The starting design was an 84-residue minibinder that rested its third and fifth helices against the nucleoid-associated protein LCABL_24440 of Lacticaseibacillus casei.

Target sequence: MGNMQGMMKQMQKMQKEMQAAQRELYATEFEGKSASDMVTVKFTGEKIMKDIQIKPEAIDPDDPDMLQDLIIEAVNQAMGTIDKETQDKMGKYTRGLPM

Starting design: SSSSAAELFEALDRKHADYFRRLRERDGVDLSPLDVSALTSTESVIEAIRRVLKAGLNSKDPEVRRQPEIGLEAIRAIVRALGD

Co-folded model of the target and the binder:
């Protein structure tokens, strides 16, 4: 067997494994929460927002920046978790590629 | 009344006209004449906020998705409308 055929089989196997890992990641939902669970968000591993839950106490017309800060906190937590899981599951396939 | 949340939202819409135009044209979502004066209950405010966030974060247009701060500014105006 030539080196070219072995390299092509290796590449094809890695591509299939990468596609399976990506499908699993994209099917997973990730949650992020703010302080006191006032805001909870859910995203797919593809970073599509599926849901946001906002408790009424997060809405204060006299302090409108409070809700903004809570949303940012919850979203950043979800994004951080997605990024970590993406690296954990996909890092061996994407090392050296622009991300 | 006319100098508070409504003025803030109108200024935001003028400041970021391209953002709201993209939402209309690319996603079929019209947020630029958001009826702030009809937001009379906590439940209606929450639904408006959900609509604004999902539209921006899930937009088909990468330029919209790249500017999440604009959606957050709109949410600030929505929340302030309850105080009017």
């Amino acid at each position: 067997m030539g080196n070219m055929q072995g390299m092509m089989k290796q590449m094809q196997k890695m591509q299939k494994e990468m596609q399976a890992a990506q499908r699993e990641l994209y099917a997973t939902e990730f949650e992020g929460k703010s302080a006191s669970d006032m805001v909870t968000v859910k995203f797919t591993g593809e970073k599509i927002m599926k849901d946001i839950q906002i408790k009424p106490e997060a809405i204060d017309p006299d302090d409108p920046d409070m809700l903004q800060d809570l949303i940012i906190e919850a979203v950043n937590q979800a994004m951080g978790t997605i990024d970590k899981e993406t690296q954990d599951k996909m890092g061996k396939y994407t090392r050296g590629l622009p991300m | 009344s006319s100098s508070s949340a409504a003025e803030l939202f109108e200024a935001l819409d003028r400041k970021h006209a391209d953002y709201f135009r993209r939402l209309r044209e690319r996603d079929g979502v019209d947020l630029s004449p958001l009826d702030v004066s009809a937001l009379t209950s906590t439940e209606s405010v929450i639904e408006a906020i959900r609509r604004v966030l999902k539209a921006g974060l899930n937009s088909k247009d990468p330029e919209v998705r790249r500017q999440p701060e604009i959606g957050l500014e709109a949410i600030r105006a929505i929340v302030r409308a309850l105080g009017d």

All structures and binding effects described here were predicted by computation, and none was measured.

Binder helix 3 laid a row of mostly nonpolar side chains across target M49, I54, P56, I59, L67 and I71. Along the edge of this patch, binder R50 formed a salt bridge with target D51, and binder R50 and N58 hydrogen-bonded to the target backbone at I52 and M49, respectively. Binder helix 5 covered the target's surface from P61 to I72, much of it helical, using L72, I75, R76, V79 and L82. Binder R76 also paired with target D65.

## Trial 1: I49Y

The mutation I49Y put a tyrosine on binder helix 3, where isoleucine had touched target I54 and L67. The variant underperformed the starting design in silico. It could not be placed reliably on the target, so its contacts were unknown. A rigid ring tipped with a hydroxyl may have been too long or too polar for this aliphatic patch.

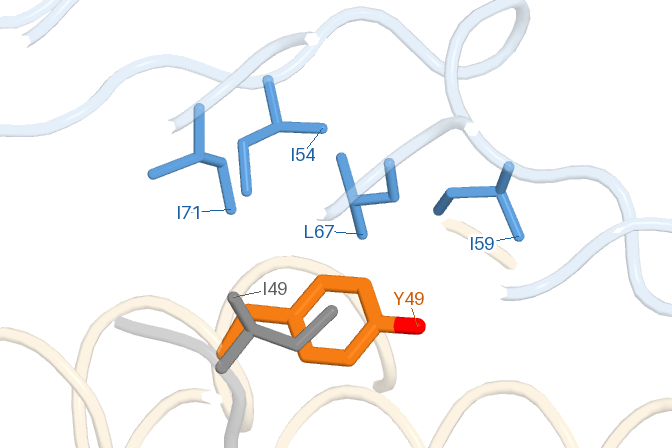
Binder mutation I49Y, with the old side chain in gray, the new one in orange, and target I54, I59, L67 and I71 in blue. These views use one predicted model apiece and draw its polar contacts as dashes; the description keeps to bonds found in a majority of the models.

## Trial 2: L53K

Binder L53 lay against target I71, and L53K exchanged it for lysine. The modelled interaction got weaker, and the starting design remained the current lead. No dependable binding arrangement emerged. Burying a charge without a partner is costly, which probably made lysine a poor match for this nonpolar site.

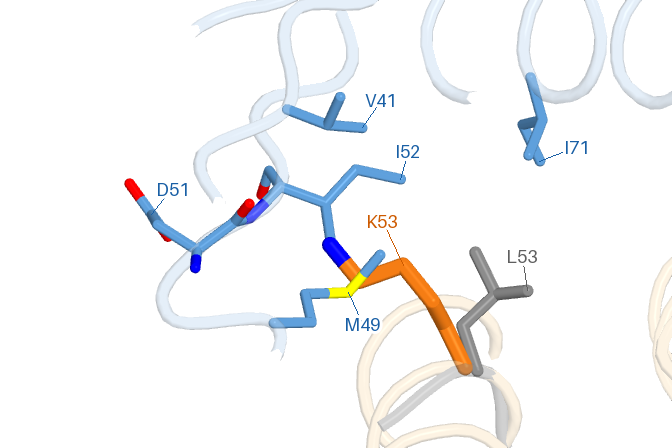
L53K, with the variant laid onto the earlier design's pose, near target V41, M49, D51, I52 and I71.

## Trial 3: K54L

In K54L, leucine replaced a binder lysine that leaned on M49, in a target loop. By the model, this variant was far more likely to bind, and it became the current lead. Leucine touched the same methionine, so the contacts alone did not explain the gain. In this sequence, an uncharged side chain may have been a better neighbour for the nonpolar methionine.

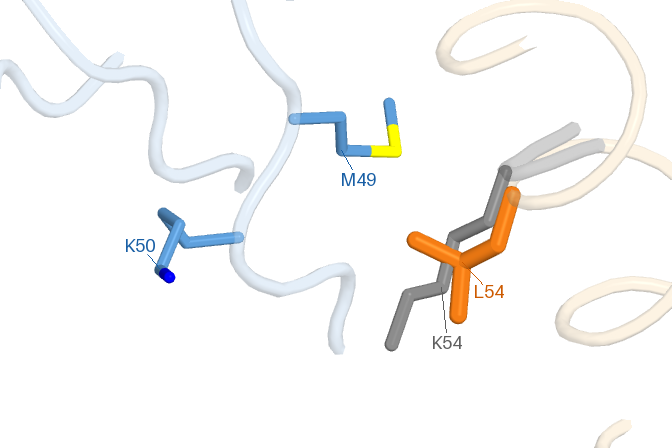
K54L beside target M49 and K50.

## Trial 4: N58K

Binder N58 both touched target M49 and hydrogen-bonded to its backbone. With N58K, the modelled interaction became much weaker than that of the current lead. The variant's position on the target was uncertain. A short amide can meet a backbone group at a precise distance and angle, and the longer, more flexible lysine probably could not reproduce that geometry.

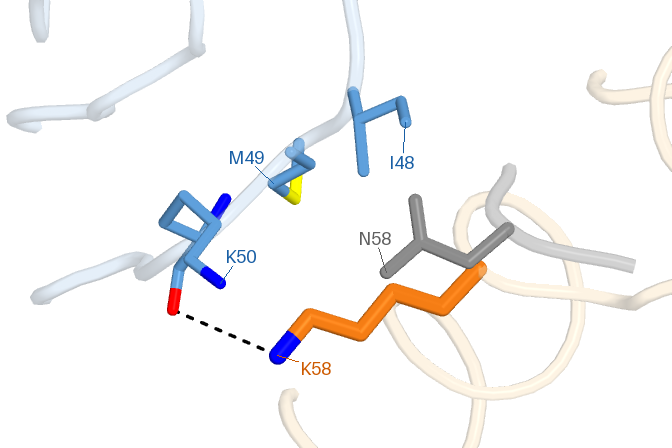
N58K next to target I48, M49 and K50.

## Trial 5: L72V

On binder helix 5, L72V shortened a leucine that, in the current lead, contacted target Q68 and I72 and made a backbone hydrogen bond to that glutamine. The variant underperformed by a wide margin in silico, and no trustworthy complex was obtained. Valine has less reach than leucine and is less favorable in a helix, and either property could have mattered.

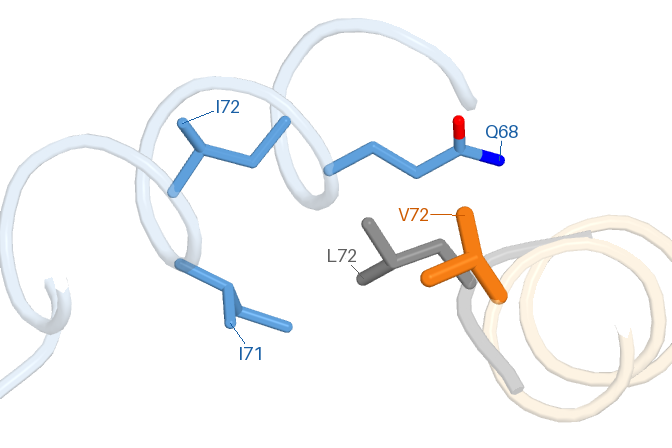
L72V facing target Q68, I71 and I72.

## Trial 6: L57F

The mutation L57F introduced an aromatic ring where binder leucine had touched only target M49. The modelled interaction strengthened, making K54L/L57F the current lead. Phenylalanine kept the methionine contact and also reached target F43 and V75, while binder L72 regained a contact with target I71. The larger ring appeared to fill a hydrophobic recess that leucine had left partly empty.

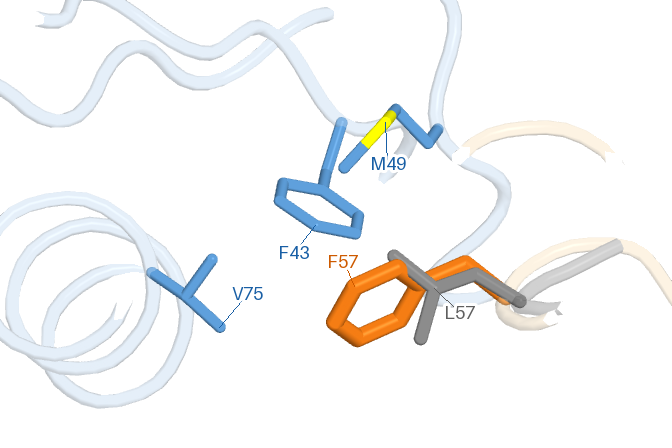
L57F among target F43, M49 and V75.

## Trial 7: I75W

Binder I75, which rested on target L67 in the current lead, was enlarged by I75W. The model rated the variant much less likely to bind. Tryptophan touched target P64, L67 and Q68, but binder V45, L53 and L72 lost their respective contacts with target I59, I71 and Q68. The bulky indole seemed to act as a wedge, gaining local contact at the expense of the fit of both helices.

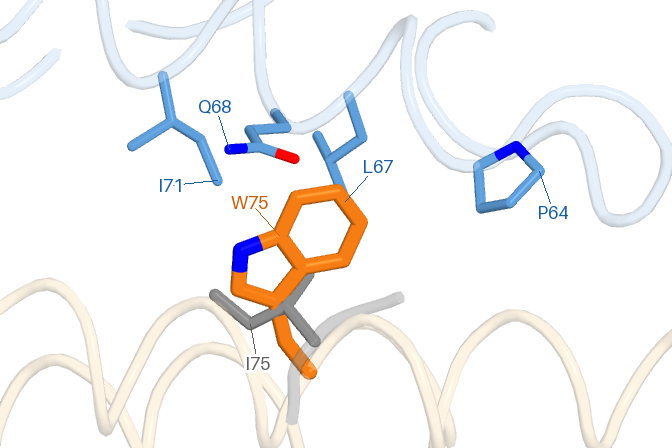
I75W with target P64, L67, Q68 and I71.

## Trial 8: V45F

The mutation V45F placed phenylalanine where binder valine had met I59 in a target loop. In silico, it underperformed the current lead. The ring found no stable partner on the target. Binder I49 gained target L67 and binder V79 gained target I59, but binder T42 lost target I59 and binder I46 lost target I54. The added bulk probably shifted this end of helix 3 into a poorer fit.

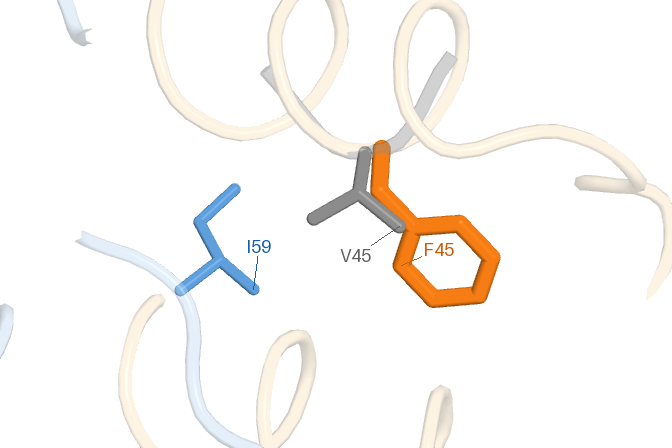
V45F near target I59.

## Trial 9: I49Y/R76V

The pair I49Y/R76V altered both contact helices. Binder I49 had touched target I54, while binder R76 had lain along target P64 and Q68 and formed a salt bridge with D65. The modelled interaction weakened sharply, leaving the binder's placement unresolved. Tyrosine had already been unfavorable alone, and valine could not keep the salt bridge. Both may have contributed, but R76V was not tested separately.

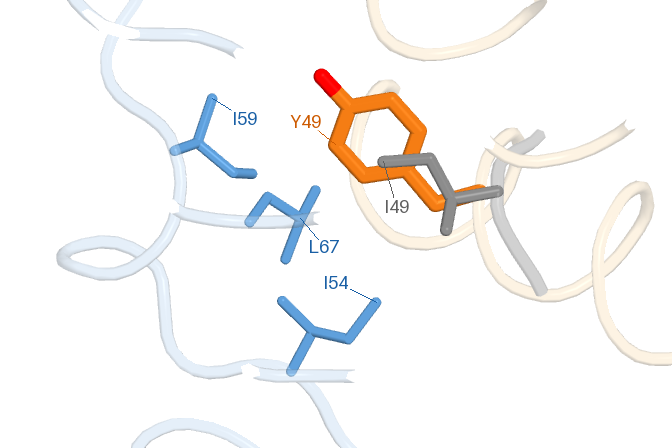
The I49Y mutation of the pair, with target I54, I59 and L67.

## Trial 10: L54K/I75V

In L54K/I75V, the binder leucine on target M49 reverted to lysine, and the binder isoleucine on target L67 was trimmed to valine. This variant outperformed the current lead in silico and took its place, carrying L57F forward.

Lysine still touched target M49, as binder L53 now did too, and the new valine met both target L67 and I71. A smaller side chain might have let the helices settle closer, which would fit the result with tryptophan. However, neither mutation was isolated here, and the contacts did not explain why the previously helpful leucine could be given up.

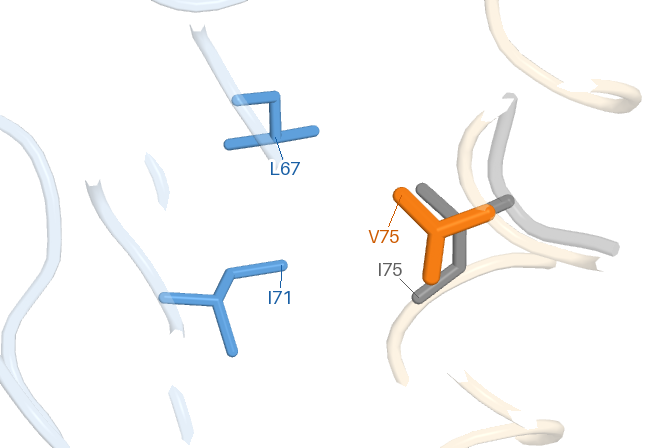
The I75V mutation of the pair, with target L67 and I71.

## Trial 11: F57W

Binder F57 now sat among target F43, M49, V75 and M79, and F57W enlarged its ring. The modelled interaction was essentially unchanged, so phenylalanine stayed. Tryptophan kept those partners and added a hydrogen bond to the backbone of target K47. Elsewhere, binder K54 gained target I52 and binder L53 lost target M49. The new bond may have done little more than repay the cost of displacing water.

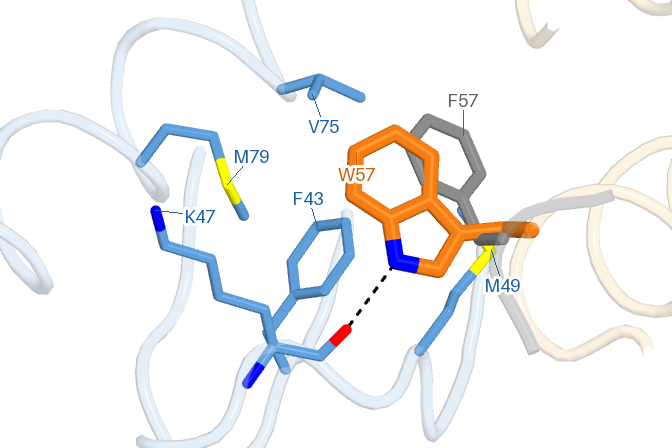
F57W among target F43, K47, M49, V75 and M79.

## Trial 12: L82F

Near the binder's C-terminus, L82F replaced a leucine that touched target P61. By the model, the variant was about as likely to bind as the current lead, and it was not kept. The ring contacted target I59 instead of the proline, apparently an even trade of nonpolar contacts at the rim of the interface.

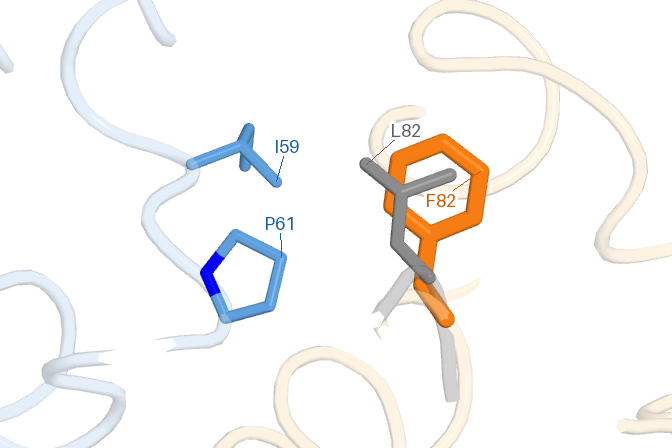
L82F beside target I59 and P61.

## Trial 13: V45F/V79I

The pair V45F/V79I enlarged two binder valines, which had touched target I59 and P64, respectively. The result was a weaker modelled interaction than the current lead's. Isoleucine reached target L67 as well as P64, while phenylalanine again lacked a lasting contact. Binder I49 gained target L67, but binder T42 lost target I59 and binder V75 lost target I71. Its earlier showing alone made V45F the likelier cause, and the effect of V79I remained unknown.

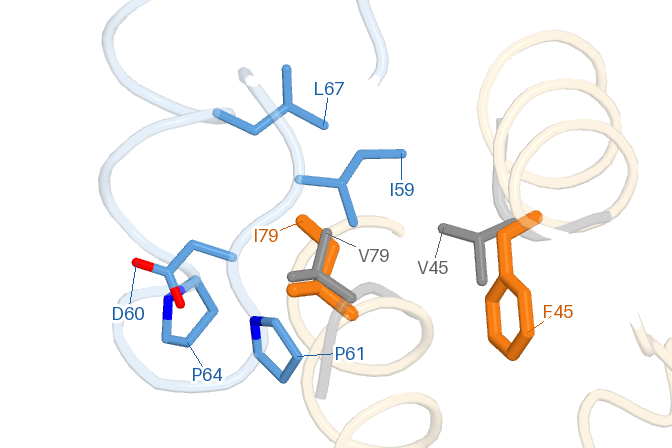
V45F/V79I with target I59, D60, P61, P64 and L67.

## Trial 14: F57Y

The mutation F57Y added a hydroxyl to the binder ring lodged among target F43, M49, V75 and M79. In silico, the variant ran level with the current lead, which was retained. Tyrosine held all of those partners except M79. The similar results for all three aromatic residues suggested that a broad ring mattered more than its polar groups.

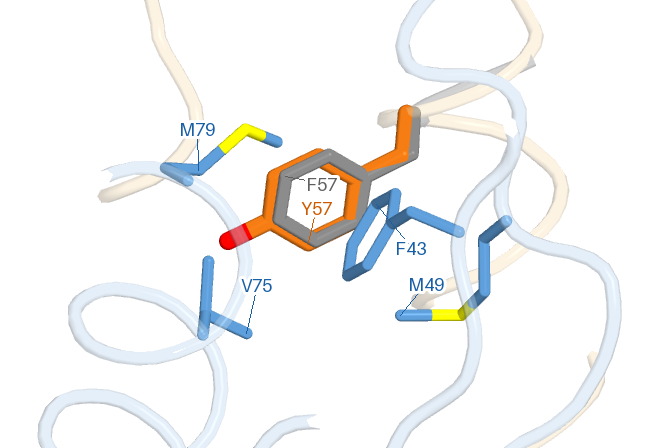
F57Y among target F43, M49, V75 and M79.

## Trial 15: I49W

Binder I49, in contact with target I54, became tryptophan in I49W. This made the design far less likely to bind, by the model, and no well-defined complex was predicted. Together with the tyrosine variants, the result suggested that the space between the target's strand and helix could take a compact aliphatic group but not a large ring.

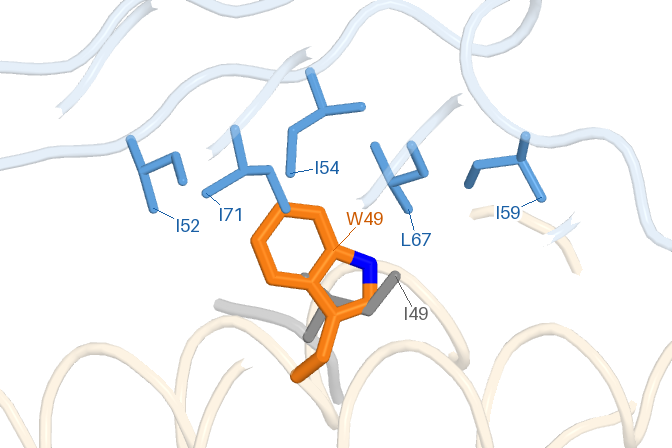
I49W with target I52, I54, I59, L67 and I71.

## Trial 16: I46N

With I46N, a polar amide replaced a binder isoleucine that lay on target I54 and I59. The modelled interaction held about steady, and the current lead stood. Asparagine kept the contact with target I59 and hydrogen-bonded to the backbone of target I54. Binder N58 also gained target I48, while binder V75 lost target I71. The bond to the strand plausibly made up for the lost hydrophobic contact.

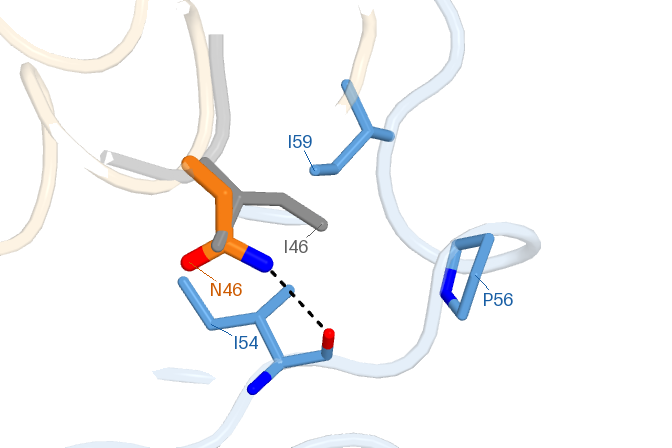
I46N next to target I54, P56 and I59.

## Trial 17: N58W

The mutation N58W put an indole in place of the binder amide that touched target M49 and bonded to its backbone. The variant greatly underperformed the current lead in silico, and its orientation on the target could not be established. As with lysine, the likely explanation was that a larger side chain could not preserve the close backbone hydrogen bond.

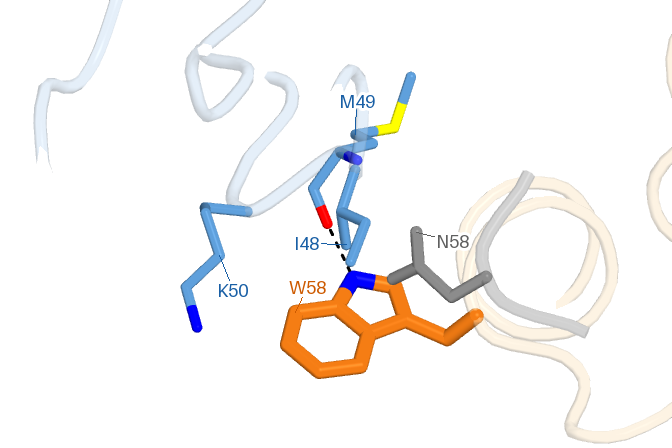
N58W beside target I48, M49 and K50.

## Trial 18: K54L/R80L

In K54L/R80L, leucines replaced two positively charged binder residues that touched target M49 and P64, respectively. The variant performed about as well as the current lead in silico and was not adopted. Each leucine kept its predecessor's partner, while binder L53 lost target M49. The earlier benefit of K54L may have depended on the surrounding sequence, or R80L may have cancelled it.

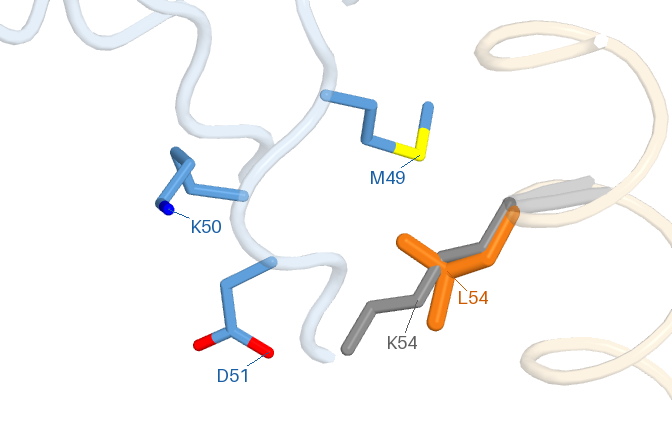
The K54L mutation of the pair, with target M49, K50 and D51.

## The final design and what the target favored

The best design overall came from trial 10. It differed from the start by L57F/I75V and was far more likely to bind, by the model, with a confidently predicted interface.

Final design: SSSSAAELFEALDRKHADYFRRLRERDGVDLSPLDVSALTSTESVIEAIRRVLKAGFNSKDPEVRRQPEIGLEAVRAIVRALGD

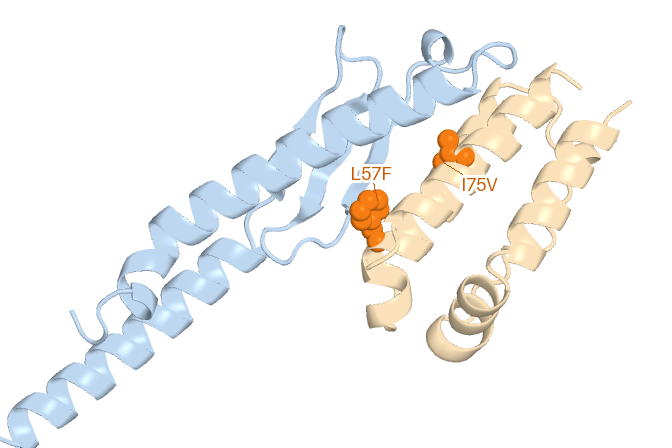
The whole final complex, with the target in pale blue, the binder in pale orange and the side chains that differ from the start as orange spheres.

The predictions favored a hydrophobic face with side chains sized to each site. Binder position 57 called for an aromatic ring against target F43, M49 and V75, with phenylalanine, tyrosine and tryptophan serving about equally. Elsewhere, aliphatic residues carried the interface: binder V45 and I49 against target I59 and I54, and binder L53, L72 and V75 against the target helix bearing L67 and I71. Valine at binder position 75 was favored as part of a pair and was never tested alone.

Around this core, the predictions favored keeping binder N58 on the backbone of target M49. The best design also retained the salt bridges from binder R50 and R76 to target D51 and D65, although their separate worth was not established. Binder position 46 accepted a hydrogen-bonding asparagine and position 82 a phenylalanine, while leucine at position 54 helped greatly in one setting but was absent from the best design.

The changes to avoid, by the model, were large rings at binder positions 45, 49 and 75, a lysine at 53, a shortening to valine at 72, and long or bulky replacements for the asparagine at 58.